# Editing a minibinder against a DUF2059 domain-containing protein

The target is a DUF2059 domain-containing protein from Sphingomonas, and the binder is an 81-residue minibinder.

Target sequence: MVTRSMQACLAGALLAAVAPTMAHASSFGDALSQCLVDHSSQADQTLLVQWVFSAISAGPAVKALSSITPAQREDFNRRTGVYFNRVLTVDCRPQALEAIKYDGASTIEASFGTLGSVAMRGLMSDPLVQKELQQLGKFADSNALGALIGEAGTPKAAPPAK

Starting design, the first baseline: SDEEAMEVVGSSAGRSLFLIVRIRNPKFLKNPRNRREIRSSLERQISLLRRYAEGNELARLVLEFYERLFEEFLRRAAEED

Folding the sequences together gives this model.
């Protein structure tokens, strides 16, 4: 008396065809990224934040908010260049050579991308930065937003895309 | 999300360090393979940044930086052809 339940077992079997993809991150690129993070001190990460800010502050959207001079921008560029050369040719030289040899020079770009993400998370975690970002709450009308959310109700499934 | 946008912003800013070094080196730009790799990287980062630029002002500023960097790359690459 089990005939009906046995037929359900045939439907579920599928899959498992793991297509090999070359999308896996290489272990050499991972080693270089880890080395960059391990050899970028708090002072180095602060310099990168300062360099990014100095670059952004030259742009028209925020230039009036900054007193950074062209000489100061040049100093940040120079110090960042010295840092860049040090980590690749001294601190992480073996990892950089291996990564370039097996993955190509573009892996250096990806490894600094990883470091940039780490530095951004550090910047956003600063208590003073967090305090300033939260100041928006003093001016956003949270009662009106709460009323809007309550009026909209529980989220519905999005209509099917056409 | 804001967290995804900040991840993309951080990564794109970090990647720009080596992009800038390569773009400013004429001997590097003479090699067509290097020009193709730089172009591909710039296009990919611009595409990523555009996804977040409407909802994230910092992503928009980094996108504008990348668009100018792409213009600079094209100008310098043309000088090396």
């Amino acid at each position: 008396m089990v005939t009906r339940s046995m037929q359900a077992c045939l439907a579920g079997a599928l899959l498992a065809a793991v297509a090999p993809t070359m999308a896996h991150a290489s272990s050499f690129g991972d080693a270089l990224s880890q080395c960059l993070v391990d050899h970028s001190s708090q002072a180095d990460q602060t310099l990168l934040v300062q360099w990014v800010f100095s670059a952004i502050s030259a742009g028209p959207a925020v230039k009036a908010l900054s007193s950074i001079t062209p000489a100061q921008r040049e100093d940040f560029n120079r110090r960042t260049g010295v840092y860049f050369n040090r980590v690749l040719t001294v601190d992480c030289r073996p990892q950089a050579l291996e990564a370039i040899k097996y993955d190509g020079a573009s892996t250096i770009e990806a490894s600094f991308g990883t470091l940039g993400s780490v530095a951004m998370r550090g910047l956003m975690s600063d208590p003073l930065v967090q305090k300033e970002l939260q100041q928006l709450g003093k001016f956003a009308d949270s009662n009106a937003l709460g009323a809007l959310i309550g009026e909209a109700g529980t989220p519905k499934a999005a209509p099917p895309a056409k | 999300s804001d967290e995804e946008a900040m991840e993309v912003v951080g990564s794109s800013a970090g990647r720009s360090l080596f992009l800038i070094v390569r773009i400013r080196n004429p001997k590097f730009l003479k090699n067509p393979r290097n020009r193709r790799e730089i172009r591909s990287s710039l296009e990919r980062q611009i595409s990523l940044l555009r996804r977040y630029a409407e909802g994230n002002e910092l992503a928009r500023l980094v996108l504008e930086f990348y668009e100018r960097l792409f213009e600079e790359f094209l100008r310098r690459a043309a000088e090396e052809d």

The structures and the changes in binding described here all come from computational models; none of them has been measured in an experiment.

## 1. What does L19->Y do?

This edit swaps an aliphatic side chain in the binder's helix 1 for a larger aromatic one with a hydroxyl group.

Prediction: the edited design is expected to be a weaker binder than the baseline. In the baseline, L19 packs against the target's E109. The model does not place the tyrosine version with confidence, so its new contacts can't be read. The extra bulk may be hard to fit beside E109, but that is only an inference. The baseline keeps L19.

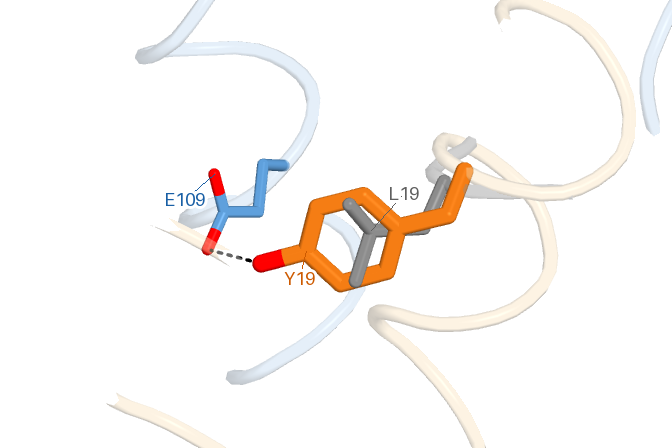
L19->Y on the binder, with the old side chain in gray, the new one in orange and the target's E109 in blue. Only one of the repeated predictions is pictured each time, with dashes for its possible hydrogen bonds; the discussion ignores those that don't recur across predictions.

## 2. What does R15->N do?

Also in helix 1, a long, positively charged side chain gives way to a short, neutral one.

Prediction: binding is far weaker than the baseline's. R15 packs on the target's E109 and A110 and forms a salt bridge with E109. Asparagine has no charge to pair with the acidic E109 and is much shorter, which probably accounts for at least part of the large loss. The pose of the edited design is uncertain, so what replaces those contacts is unknown. R15 stays.

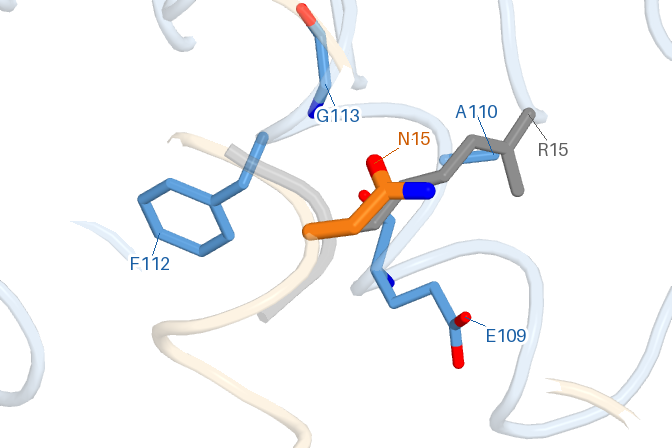
R15->N on the binder, shown with the target's E109, A110, F112 and G113.

## 3. What does L58->I do?

This edit moves to helix 4 and exchanges one aliphatic side chain for another of the same size but a different shape.

Prediction: the edit is neutral, leaving binding about level with the baseline. L58 sits at the edge of the interface, making only slight contact with the target's I56 and M120, and I58 makes no lasting contact at all. A position that contributes so little contact plausibly has little to lose. The edit is not carried forward.

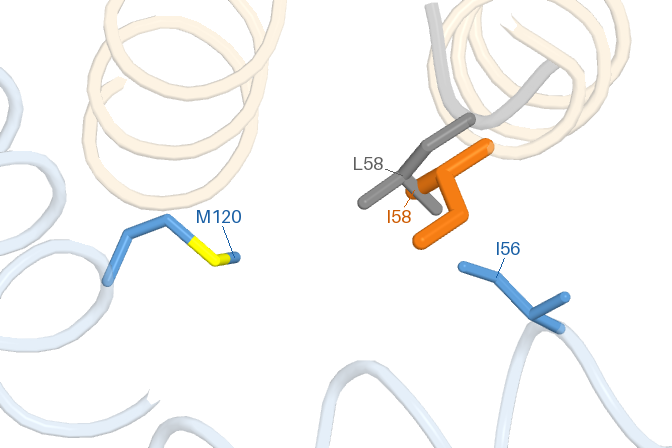
L58->I on the binder, shown with the target's I56 and M120.

## 4. What do G14->D, R15->K, F18->L and L58->Q do together?

Three of these edits fall in helix 1 and the fourth in helix 4. They add an acid, trade one basic residue for another, remove an aromatic ring and make an aliphatic position polar.

Prediction: the combination is strongly deleterious compared with the baseline. Before the edits, R15 holds E109 and A110, while F18 packs on the target's F84, A105, I108 and E109. G14 and L58 make only minor contacts. With no reliable pose for the edited design, the damage can't be assigned to any one of the four. All four are dropped.

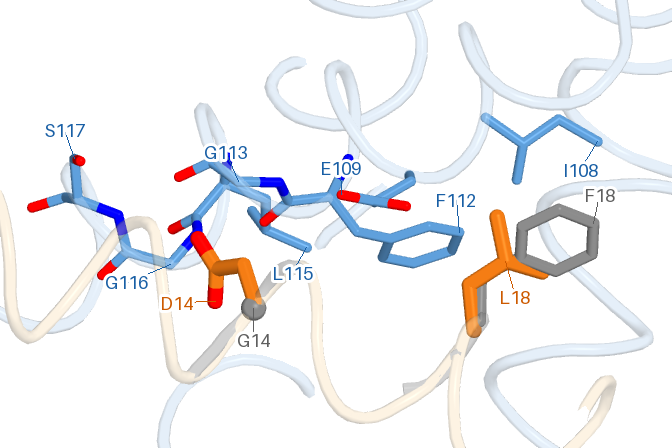
G14->D and F18->L on the binder, laid onto the earlier design's pose, with the target's I108, E109, F112, G113, L115, G116 and S117.

## 5. What do S16->A, R22->M, S40->A and N56->Y do together?

Two of these edits are in helix 1, one is in helix 3 and one is in a loop.

Prediction: this design is predicted to bind worse than the baseline. Of the four original residues, only R22 has a substantial contact, a salt bridge with the target's E109. S16 makes slight contact with W51, and S40 and N56 have no steady contact. Methionine can't form a salt bridge, so that loss may contribute, but the edits arrive together and the new pose is uncertain. None is kept.

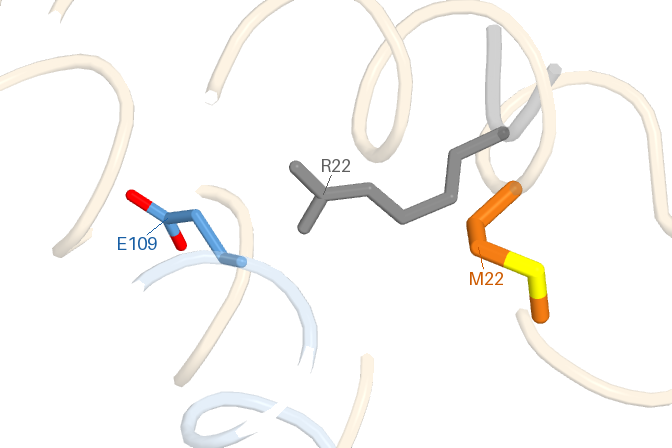
R22->M on the binder, shown with the target's E109.

## 6. What does R15->K do on its own?

The residue in helix 1 remains long and positively charged, but its charged group is different.

Prediction: the edit is harmful, and binding is weaker than the baseline's. R15 again starts with its packing on E109 and A110 and its salt bridge to E109. Lysine could in principle pair with the same acid, so positive charge alone does not seem to be enough here. The model gives no dependable view of K15, and the exact reason stays open. The baseline is unchanged.

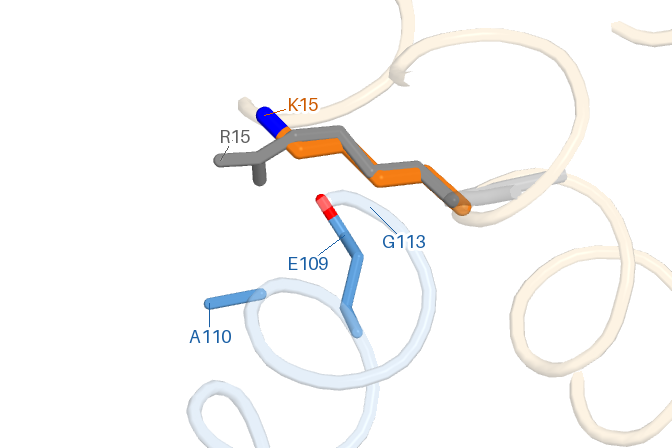
R15->K on the binder, shown with the target's E109, A110 and G113.

## 7. What do M6->F, E7->T, R22->N and R60->L do together?

Three edits lie in helix 1 and one in helix 4. Among them, they remove three charged side chains.

Prediction: binding is weaker than the baseline's. F6 still packs on the target's M124 but no longer on M120. T7 keeps the backbone hydrogen bond to S117 but loses both E7's other hydrogen bond to S117 and its salt bridge with R121. N22 loses the salt bridge with E109, and L60 gives up a slight contact with A61. New packing by L17 on L48 and by F28 on A105 does not make up the difference. Lost charge pairing is a plausible factor, though the edits can't be separated. None carries forward.

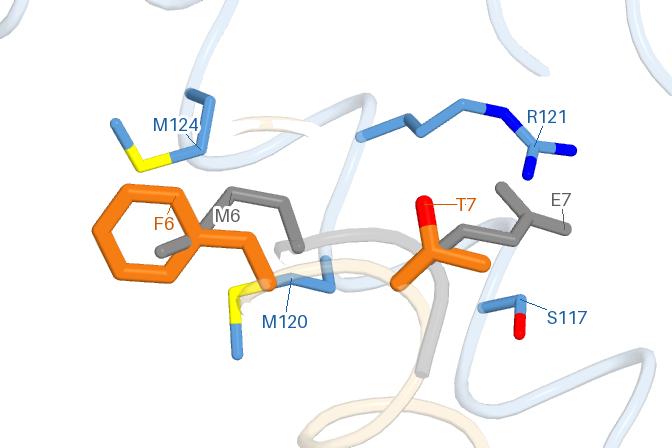
E7->T and M6->F on the binder, shown with the target's S117, M120, R121 and M124.

## 8. What do D2->F and F18->Y do together?

Both edits are in helix 1. One replaces an acid with an aromatic residue, and the other adds a hydroxyl group to an existing ring.

Prediction: the pair is beneficial, and the design is expected to be a stronger binder than the baseline. D2 has no steady contact with the target, whereas F2 packs on M124. Y18 keeps F18's packing on F84, I108 and E109 but loses A105. The new hydrophobic contact at M124 may help, although the gain can't be divided between the edits. Both join the baseline.

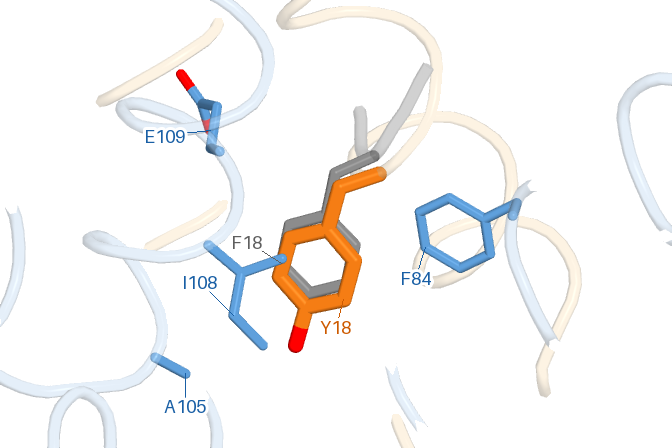
F18->Y on the binder, shown with the target's F84, A105, I108 and E109.

## 9. What does S11->N do?

This edit in helix 1 replaces a small polar side chain with a somewhat longer one.

Prediction: binding is stronger than the new baseline's. S11 packs on the target's G113. N11 keeps that packing, its side chain hydrogen-bonds to the backbone of G113, and its own backbone hydrogen-bonds to S117. The longer amide side chain likely helps by reaching a polar partner. N11 becomes part of the baseline.

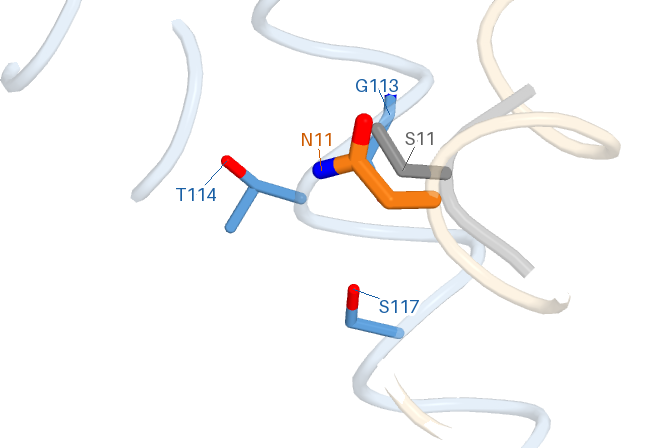
S11->N on the binder, shown with the target's G113, T114 and S117.

## 10. What does E64->D do?

The acid in helix 4 becomes one carbon shorter and keeps its negative charge.

Prediction: no real change in binding from the baseline. Neither E64 nor D64 has a steady contact with the target, which fits an edit that conserves charge away from the main contacts. It is not carried forward.

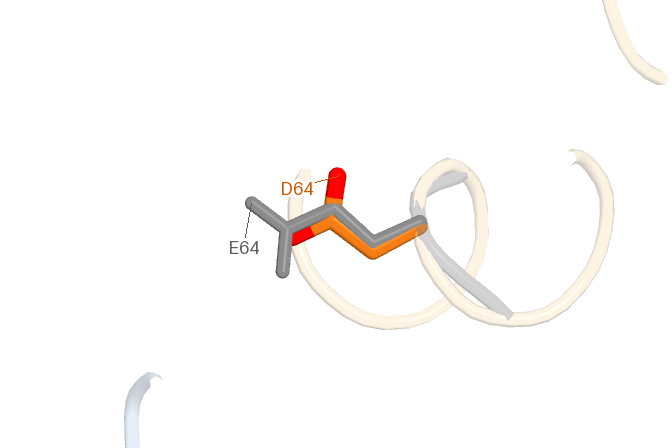
E64->D on the binder, with the old binder laid onto the new pose and no target residue close enough to be drawn.

## 11. What does I20->S do?

In helix 1, a greasy, branched side chain becomes small and polar.

Prediction: this edit is helpful, and the design is predicted to bind better than the baseline. Both I20 and S20 pack on the target's W51. Elsewhere, L17 gains packing on T80 and F84, and Y18 gains F112, while R22 loses its salt bridge with E109. The smaller side chain may leave room for its neighbors to settle, but the contacts don't prove it. S20 enters the baseline.

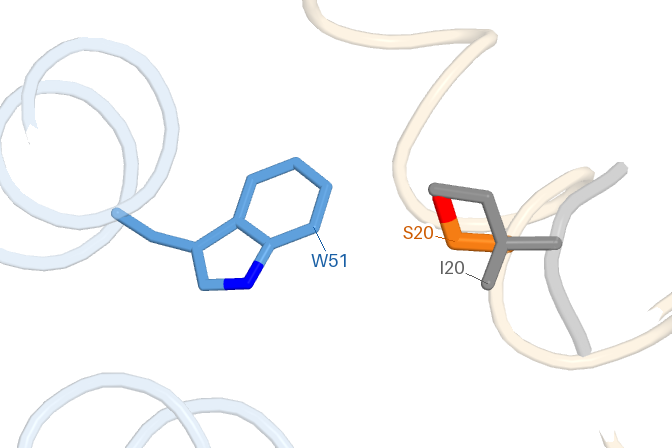
I20->S on the binder, shown with the target's W51.

## 12. What do A13->L, R15->E, R22->L and L61->I do together?

The first three edits are in helix 1 and the last is in helix 4. The sharpest chemical change is at position 15, where a positive charge becomes negative.

Prediction: binding is far weaker than the baseline's. A13 packs on the target's V52, R15 on E109 and A110 with its salt bridge, and L61 on I56 and V62, while R22 only grazes A105. E15 would face the acidic E109 with like charge, a likely source of repulsion. Even so, the uncertain pose and shared edits prevent a firm assignment. All four are set aside.

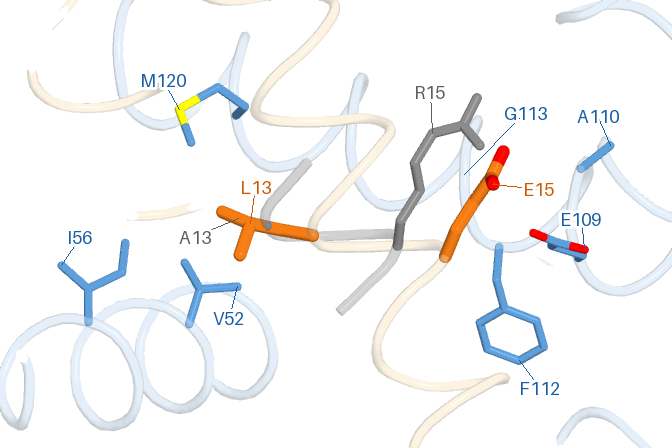
R15->E and A13->L on the binder, shown with the target's V52, I56, E109, A110, F112, G113 and M120.

## 13. What do M6->F and R68->P do together?

The first edit puts an aromatic ring in helix 1, and the second puts a proline in helix 4.

Prediction: the design is expected to be a weaker binder than the baseline. F6 retains M6's packing on the target's M120 and M124. R68's slight contacts with A55, I56, G59 and P60 vanish, as do F2's packing on M124 and Y18's on F112. Proline generally disfavors helices, so it may contribute, but its effect isn't isolated. Neither edit is kept.

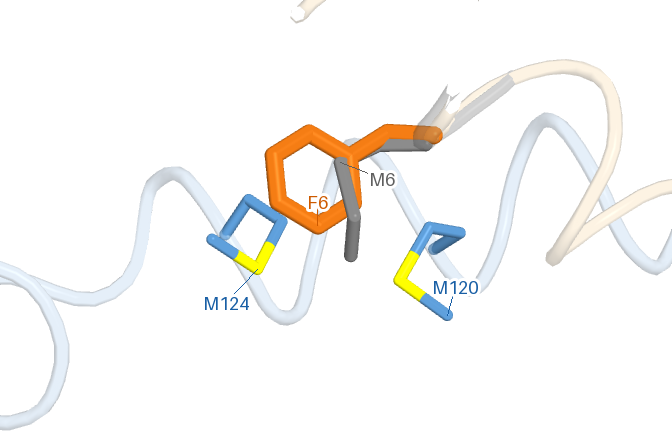
M6->F on the binder, shown with the target's M120 and M124.

## 14. What does N11->F do?

The recently introduced asparagine in helix 1 is replaced by a large, nonpolar aromatic residue.

Prediction: the edit is highly deleterious relative to the baseline. F11 still packs on the target's G113 and keeps its backbone hydrogen bond to S117, but the side-chain hydrogen bond to G113's backbone is gone. R15 also loses packing on A110, and Y18 loses F112. R22 regains its salt bridge with E109, without rescuing the design. Phenylalanine's side chain can't hydrogen-bond as asparagine's does, which may explain part of the loss. N11 remains.

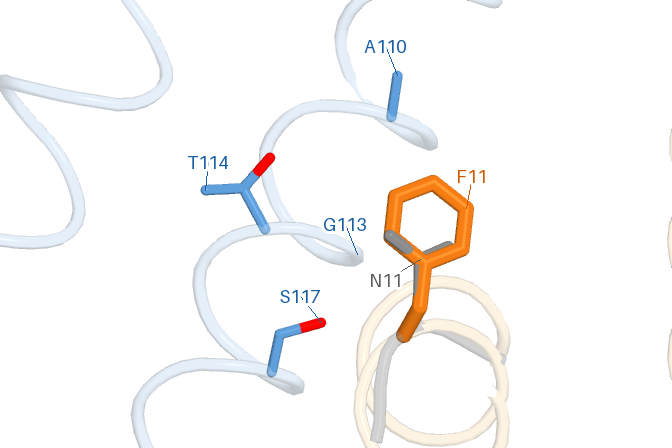
N11->F on the binder, shown with the target's A110, G113, T114 and S117.

## 15. What do R22->M, V62->H, E64->D and F65->L do together?

One edit is in helix 1 and three are in helix 4.

Prediction: the set is beneficial, with binding stronger than the baseline's. V62 only brushes the target's I56, whereas H62 packs on V52 and I56. F65 packs on A55, while L65 packs on I56 instead. R22 and E64 give up slight contacts, and Y18 loses F112. The fuller packing at position 62 may help, but no single edit can claim the gain. All four join the baseline.

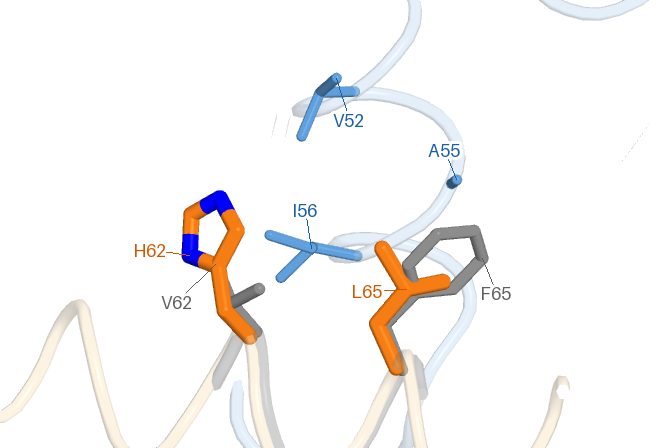
V62->H and F65->L on the binder, shown with the target's V52, A55 and I56.

## Which design is the overall best?

The last baseline is the best of the series, and its predicted binding is far stronger than the starting design's. It carries D2->F, S11->N, F18->Y, I20->S, R22->M, V62->H, E64->D and F65->L.

Final design: SFEEAMEVVGNSAGRSLYLSVMIRNPKFLKNPRNRREIRSSLERQISLLRRYAEGNELARLHLDLYERLFEEFLRRAAEED

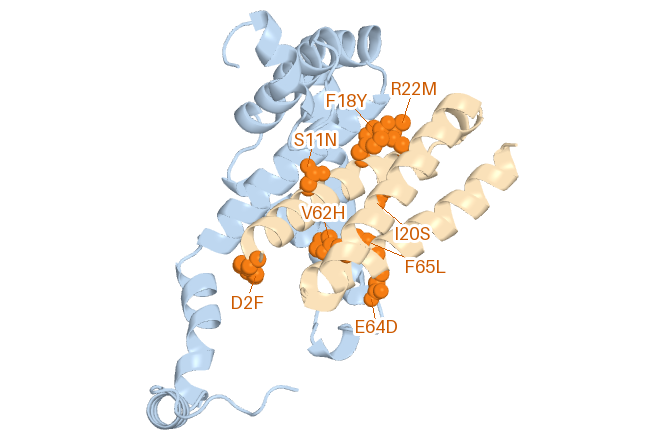
The whole final complex, with the target in pale blue, the binder in pale orange and the side chains that differ from the start as orange spheres.

## What does this target want from a binder?

The predictions favor a helix 1 that carries most of the interface. Position 15 most clearly wants arginine, facing E109 and A110: asparagine and lysine each do worse alone, and glutamate appears only in a far weaker combination. Position 11 favors asparagine, which combines a small contact surface with a hydrogen bond to G113's backbone; bulky, nonpolar phenylalanine is best avoided. Position 19 favors leucine over tyrosine, and position 20 accepts a small serine beside W51.

Other preferences are less certain because the edits came in groups. Aromatic residues at positions 2 and 18 suit a surface that includes M124, F84 and I108. Keeping E7 opposite R121 looks prudent, as does keeping M6, since phenylalanine there appears only in weaker designs. The R22 salt bridge with E109 seems dispensable: stronger designs lack it, and regaining it does not save N11->F.

In helix 4, the predictions favor side chains that pack around V52 and I56, with L61, H62 and L65 filling that role in the final design. Positions 58 and 64 tolerate conservative edits, so they offer little leverage. Proline at position 68 is a risk, though an unproven one.